# Nanobody edits at a helical surface of a histidine kinase

The starting design is a 112-residue nanobody (VHH) that sits against a largely helical surface of a histidine kinase from Pseudomonadota. The target sequence may represent a single domain of that protein.

Target: MQLDLALLSELQEVMDDEFVELIETYIDDSTLRLAQVKDAVERGDGVGLRQSAHSMKGSSSNIGATSLAEILKLLEAAGMHNNLSEAQGLMDAVCAEHFHVCEALKKLYLGT

Starting design: EVQLVESGGGLVQAGGSLRLSCVASGINSNIDYMAWYRQPPGNERDWVATIVPDLIVYADSVKGRFTVSRDNAKNTLYLQMNSLEPEDTATYYCWDPIEYIWGQGTLVTVSS

Computed backbone of the complex, before any changes:
Amino acid sequence: MQLDLALLSELQEVMDDEFVELIETYIDDSTLRLAQVKDAVERGDGVGLRQSAHSMKGSSSNIGATSLAEILKLLEAAGMHNNLSEAQGLMDAVCAEHFHVCEALKKLYLGT
Amino acid sequence: EVQLVESGGGLVQAGGSLRLSCVASGINSNIDYMAWYRQPPGNERDWVATIVPDLIVYADSVKGRFTVSRDNAKNTLYLQMNSLEPEDTATYYCWDPIEYIWGQGTLVTVSS
């Protein structure tokens, strides 16, 4: 798991009161997007995989979840080439990384 | 065109170690996004590990025993395999998920 704490600190300073809302929104939205990634891989839907991985990659990059964004880049590429065996191999890893990112964000910024 | 060549396979006793190499060559070759897969005899290819710029992810079956590393000067990806078990017997491939290129594979046989 890797978070860009310098980026997060900068976002917190700029956004002030809205920063916690950003974090909460990210956790909720990324959880939904990860479910879409899982569903696309399970159904063999390369287009859906590409689209959901791309969306989740963007939001993960924006909050400094760089390692998660790099895995999602590979899932996006797998969707573009309809390579579902690689996508299936990465599912445990992307789920674990997302879990760790969300737990870190909660601990750092949400008091849990 | 990118070409990937694996080497370092051989016969080893259970509990032993081997280091595999994957040399990437050709225009636009790069080792920032690479994966190791293996194909046990008579079975489909199984994901082993994936490397991205800031993270290395391992399959649960190899975590703690296998280590991926790079030598950027030689454009070479390594797979250090320790505590080998008979179940690790397979042809090992490196995979470029961005260029969609497989290597030719190198055979690892682990005897009991």

All structures and outcomes here are computed, and none has been confirmed by experiment. Residues are numbered sequentially along each chain, without an antibody numbering scheme.

Binder Tyr33 in CDR1, Val52 and Pro53 in CDR2, and Pro97 and Ile98 in CDR3 gather around target Glu70 and Leu74. Binder Tyr37 and Trp95 meet target Glu86, while framework Trp47 lies over target Gly89 and Ala93. At the margins, binder Asp54 reaches target Gln2, and binder Tyr100 reaches target His81 and Asn83. Every edit is made in the binder, and each variant is built from and compared with the running best.

## The margins of the interface

D54S replaces the CDR2 aspartate that rests against target Gln2. The variant ranks higher and becomes the running best. Ser54 hydrogen-bonds to target Ser67 and Glu70, with a backbone hydrogen bond to Glu70 as well. Binder Ile98 gains contact with target Lys73, while binder Tyr33 loses its hydrogen bond to Glu70. A small, neutral hydroxyl probably suits this acidic neighborhood better than another carboxylate.

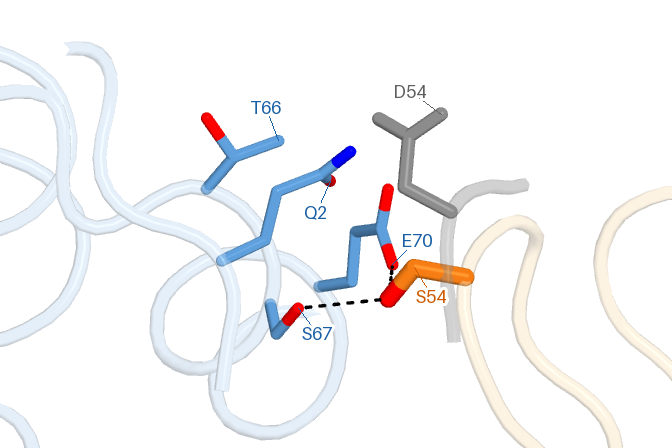
D54S beside target Gln2, Thr66, Ser67 and Glu70, with the old side chain in gray, the new one in orange and target residues in blue. Dashes in these pictures mark polar contacts in a single prediction; a bond that most other predictions lack is treated as absent in the text.

Y100R changes the CDR3 tyrosine that lies against target His81. Predicted binding is weaker, and the edit is dropped. The arginine keeps that contact and adds a hydrogen bond to His81, so the contacts alone do not explain the loss. A flexible, charged side chain with no acidic partner may cost more than the hydrogen bond returns.

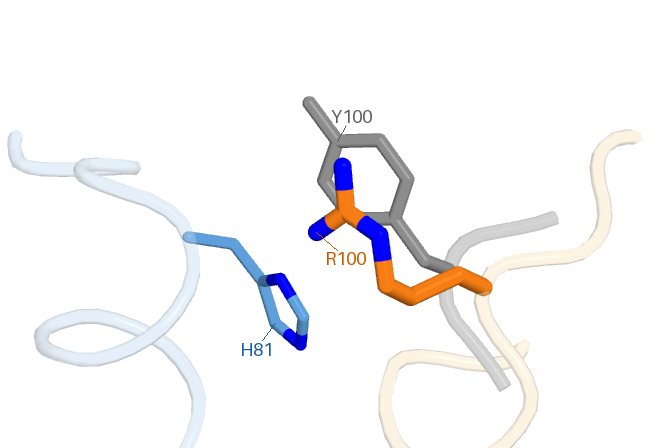
Y100R next to target His81.

## Around target Glu70, Leu74 and His81

Y33D removes the CDR1 ring that spans target Glu70, Lys73 and Leu74. The variant ranks far lower. Asp33 forms a salt bridge with Lys73 and still touches Leu74, but it leaves Glu70, and binder Ile98 loses Leu74. The ion pair apparently cannot replace broad aromatic packing, particularly when it brings a negative charge toward Glu70.

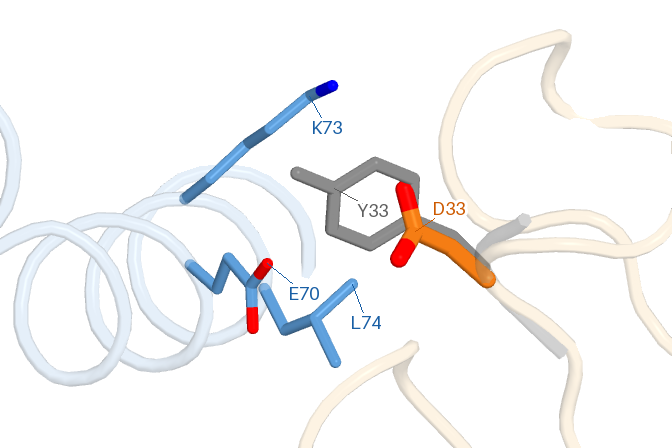
Y33D with target Glu70, Lys73 and Leu74.

V52I adds one carbon to a CDR2 valine in contact with target Glu70 and Leu74. The edit is computed to be unfavorable. The binder shifts, and Ile52 meets target Ile71 instead. Binder Pro53 loses its contact with Glu70, binder Ser54 loses its backbone hydrogen bond there, and binder Tyr33 leaves target Lys73. Despite some new contacts elsewhere, the added bulk seems to unsettle a close fit.

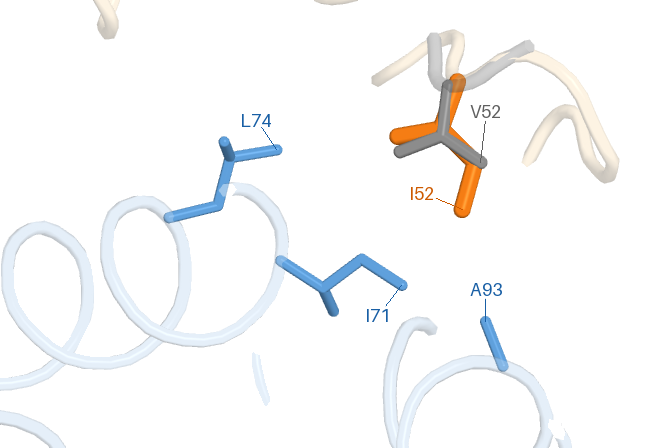
V52I near target Ile71, Leu74 and Ala93, with the old binder superimposed on the new pose.

Y100V puts a small branched side chain in place of the tyrosine on target His81. Predicted binding is essentially unchanged, and the running best keeps tyrosine. Valine still touches His81. Binder Trp47 picks up target Ser85 and Glu86, while binder Ile98 loses target Leu74. In this pose, the His81 contact does not appear to require an aromatic ring.

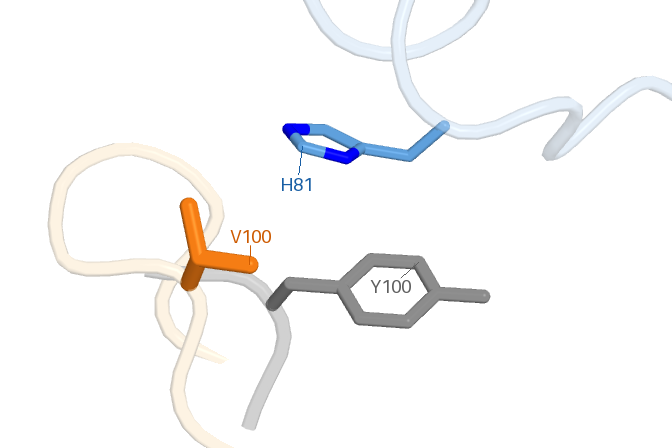
Y100V next to target His81.

I98R introduces a charge where the CDR3 isoleucine contacts target Lys73 and Leu74. The result is a far poorer predicted binder. It cannot be placed reliably on the target, so its contacts are unknown. One plausible cause is that arginine brings a positive charge toward Lys73 while taking a hydrophobic partner from Leu74.

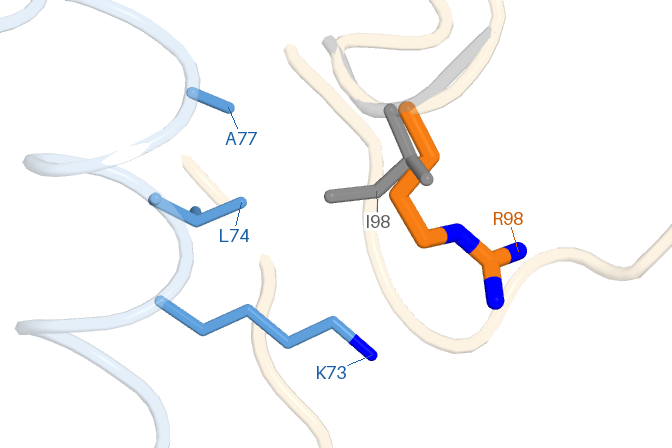
I98R superimposed on the earlier design's pose, near target Lys73, Leu74 and Ala77.

P53Y exchanges the CDR2 proline that touches target Glu70 for a large aromatic residue. Predicted binding is much weaker, and the position of the binder becomes uncertain. Proline may hold the loop in a shape that presents neighboring Ser54 to the target, or there may be too little room for tyrosine.

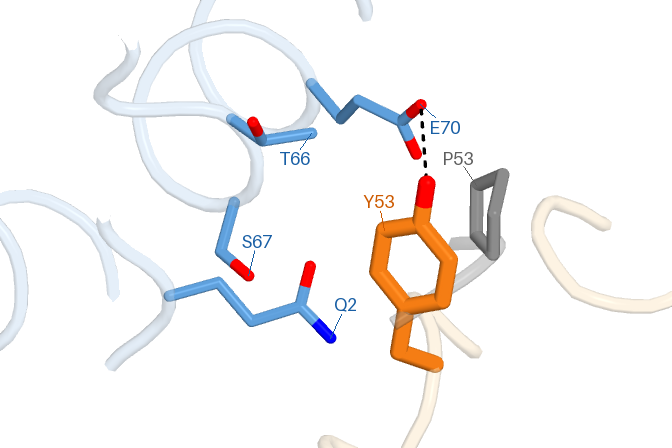
P53Y with target Gln2, Thr66, Ser67 and Glu70.

A35P alters a CDR1 alanine that only grazes target Glu86. This variant ranks lower. Pro35 reaches target Leu74 in a shifted pose, and binder Trp47 trades target Gly89 for Ser85 and Glu86. Binder Tyr33 and Tyr37 lose target Lys73 and Glu86, respectively. Proline restricts the backbone and lacks an amide hydrogen, so it may distort the segment that carries both tyrosines.

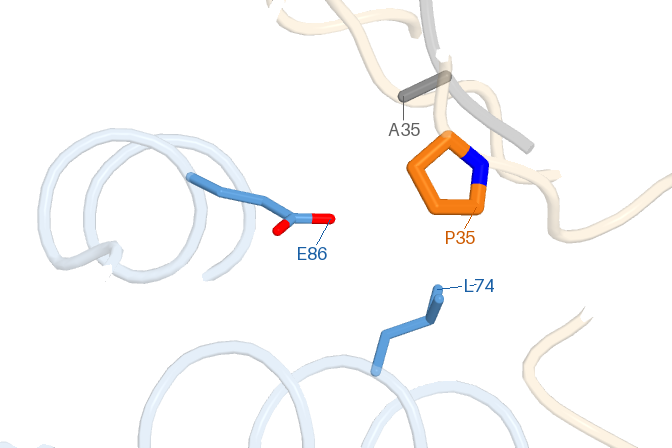
A35P with target Leu74 and Glu86.

## The CDR2 tip

S54Q lengthens the residue that hydrogen-bonds to target Ser67 and Glu70. The change is computed to be unfavorable. Glutamine gives up those bonds and rests on target Gln2, while binder Tyr33 regains its hydrogen bond to Glu70, much as in the starting design. Polarity alone seems insufficient, and the short reach of serine probably matters.

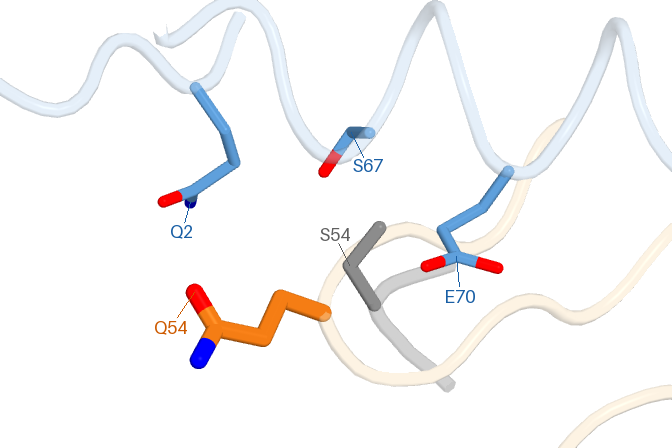
S54Q with target Gln2, Ser67 and Glu70.

P53K places a lysine where proline meets target Glu70. The variant ranks far lower, and no dependable binding arrangement emerges. Although lysine could in principle pair with the glutamate, it fares as poorly as tyrosine. Together, the two substitutions suggest that this position depends on the compactness or backbone constraint of proline.

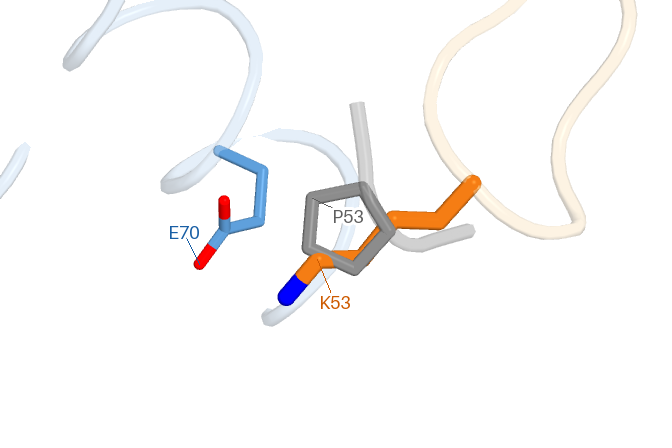
P53K next to target Glu70.

## Binder Tyr33 and its surroundings

Y33N substitutes a small neutral amide for the ring lying across target Glu70, Lys73 and Leu74. Predicted binding is weaker. Asn33 makes only marginal contact with Leu74, and binder Tyr37, Val52 and Val57 lose target Glu86, Glu70 and Ala93, respectively. The penalty is smaller than with aspartate, consistent with lost packing being one cost and negative charge another.

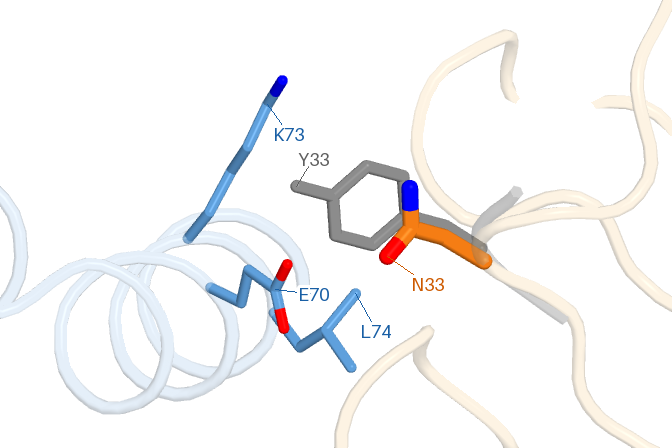
Y33N with target Glu70, Lys73 and Leu74.

Y33H offers a smaller aromatic ring to the same three target residues. It is computed to be strongly unfavorable. Histidine retains only Leu74, and binder Thr50, Val52 and Ile98 lose target Leu90, Glu70 and Leu74, respectively. A ring apparently needs the reach of tyrosine to cover this patch. The contacts do not make clear why histidine fares worse than asparagine.

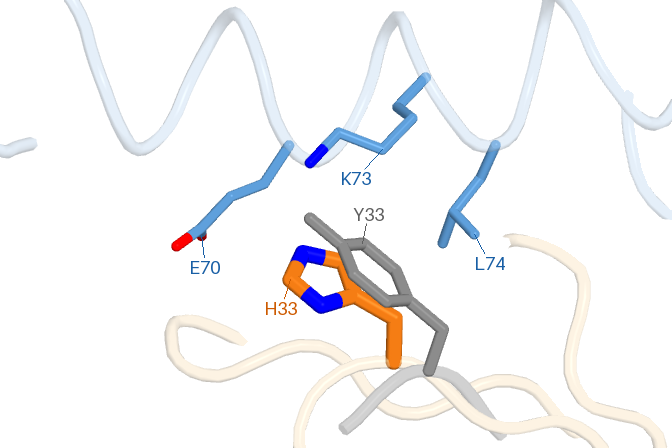
Y33H with target Glu70, Lys73 and Leu74.

Y33R replaces the tyrosine on that patch with a long, positively charged side chain. The variant is a much poorer predicted binder. Arg33 touches target Leu74, but its charge lies close to target Lys73 and it forms no salt bridge with target Glu70. Repulsion probably compounds the loss of the ring.

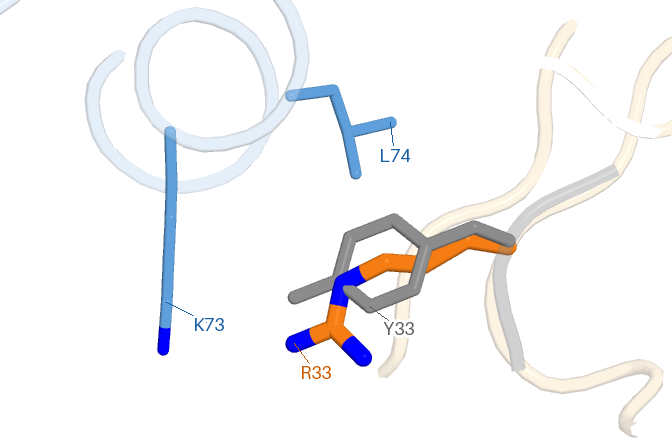
Y33R near target Lys73 and Leu74, with the old binder superimposed on the new pose.

I51F enlarges a CDR2 isoleucine that scarcely reaches target Leu74. It ranks far lower, leaving the D54S design as the running best. Phe51 makes no consistent contact with the target, and binder Tyr37 loses target Glu86. These modest changes do not account for so large a drop. The ring may instead disturb packing within the nanobody beneath CDR2.

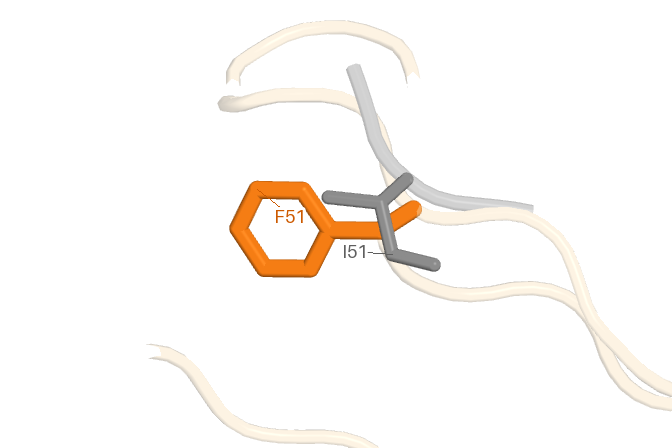
I51F, with no target residue near enough to be drawn.

## Along the target helix from Ser85 to Glu97

P97F replaces the CDR3 proline on target Leu74 with phenylalanine. Predicted binding is stronger, and the running best becomes D54S+P97F. The binder shifts as Phe97 settles against target Gly89 and Leu90. Binder Thr50 exchanges its Leu90 contact for a hydrogen bond to the Gly89 backbone, binder Trp47 reaches target Asp92, and binder Ser54 now hydrogen-bonds to target Glu97. Binder Tyr33 loses target Lys73. Glycine leaves room on a helix surface, and the ring probably benefits from that space and from the adjacent leucine. Freeing the loop from proline may also contribute.

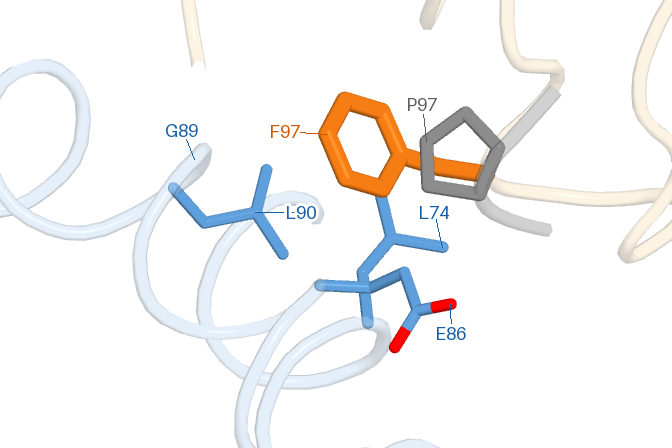
P97F near target Leu74, Glu86, Gly89 and Leu90, with the old binder superimposed on the new pose.

Y58R changes a CDR2 tyrosine that lightly brushes target Asp92 in this pose. The edit is computed to be highly unfavorable. Arginine finds no stable partner on the target, despite the nearby aspartate, and binder Tyr100 loses target Asn83. The contacts offer little explanation, although the tyrosine may help support the binder's own structure.

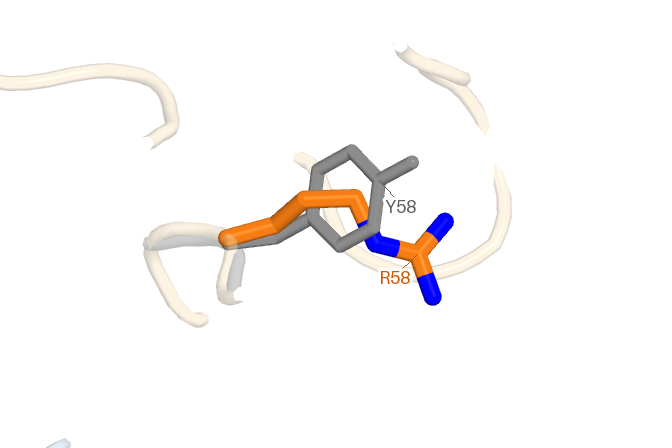
Y58R, with the old binder superimposed on the new pose and no target residue near enough to be drawn.

V57R replaces the CDR2 valine seated against target Asp92 and Ala93. The variant ranks far lower and has no reliably modelled placement. Arginine might be expected to complement Asp92, but valine probably fits a shallow space over Ala93 that cannot accommodate a long, charged side chain.

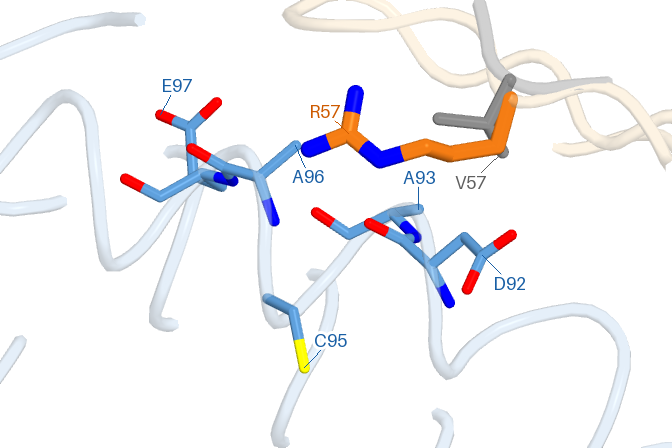
V57R superimposed on the earlier design's pose, near target Asp92, Ala93, Cys95, Ala96 and Glu97.

S54K swaps the serine now bonded to target Glu97 for lysine. Predicted binding is far weaker, and the complex is too uncertain for contacts to be assigned. As with glutamine, length is the likely problem, even though the charge is opposite to that of the nearby glutamate.

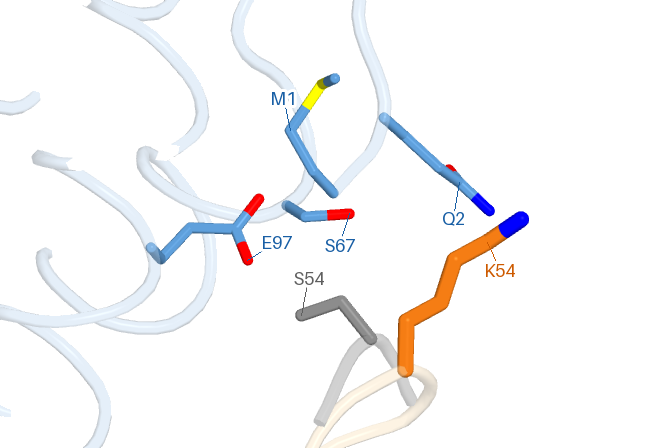
S54K superimposed on the earlier design's pose, near target Met1, Gln2, Ser67 and Glu97.

Y100R is now made on D54S+P97F, where the tyrosine contacts target His81 and Asn83. The variant is a far better predicted binder and becomes the running best. Arg100 lies against His81 and hydrogen-bonds to it as before, but it also forms a salt bridge with target Glu86. The hydrogen bond from binder Tyr37 moves from the backbone of Glu86 to that of target Ser85, and binder Val52 gains target Ile71. The two Y100R variants differ only by P97F, which suggests that the shifted pose brings an acidic partner within reach of the arginine.

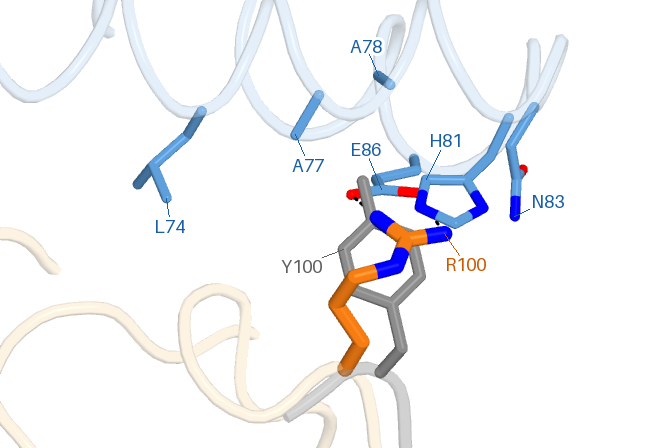
Y100R with target Leu74, Ala77, Ala78, His81, Asn83 and Glu86.

## The whole interface

The best design overall is D54S+P97F+Y100R. It ranks far higher than the starting design, and its interface is predicted with confidence.

Final design: EVQLVESGGGLVQAGGSLRLSCVASGINSNIDYMAWYRQPPGNERDWVATIVPSLIVYADSVKGRFTVSRDNAKNTLYLQMNSLEPEDTATYYCWDFIERIWGQGTLVTVSS

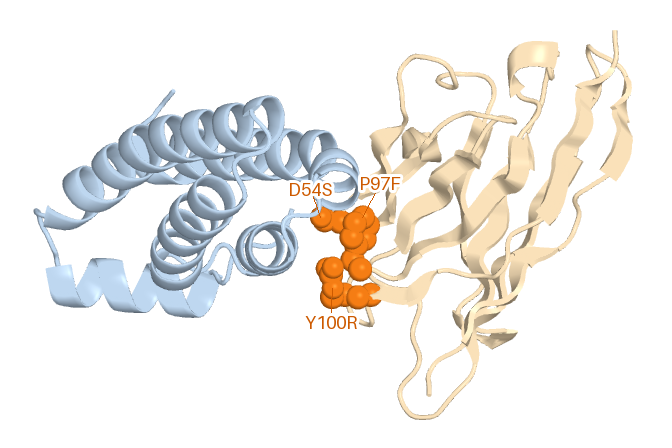
The final complex, with the target in pale blue, the binder in pale orange and the side chains that differ from the start as orange spheres.

The predictions favor a binder that covers the surface around target Leu74 with aromatic side chains. At binder position 33, tyrosine lies on target Glu70 and Leu74 and outranks aspartate, asparagine, histidine and arginine. At position 97, phenylalanine spans target Leu74, Glu86, Gly89 and Leu90 in the final complex. Binder Tyr37, Trp47, Thr50, Leu55 and Trp95 complete the contact along the helix bearing Gly89, although no variant tests their preferences.

At the margins, the favored polar residues are those whose reach matches a partner. Position 54 prefers a short serine, which finds a target glutamate both before and after P97F. Position 100 favors arginine in the presence of Phe97, where it engages both target His81 and Glu86. An edit that ranks lower in one pose can therefore merit another test after the pose changes.

The predictions also favor keeping compact residues at binder Val52, Pro53 and Val57, and a hydrophobic one at Ile98. Binder Ala35, Ile51 and Tyr58 make little contact with the target, yet the replacement tried at each ranks lower. Above all, the predictions discourage adding a charge merely because an opposite one lies nearby: at binder positions 33, 53, 54, 57 and 58, every edit that introduces a charge gives much weaker predicted binding.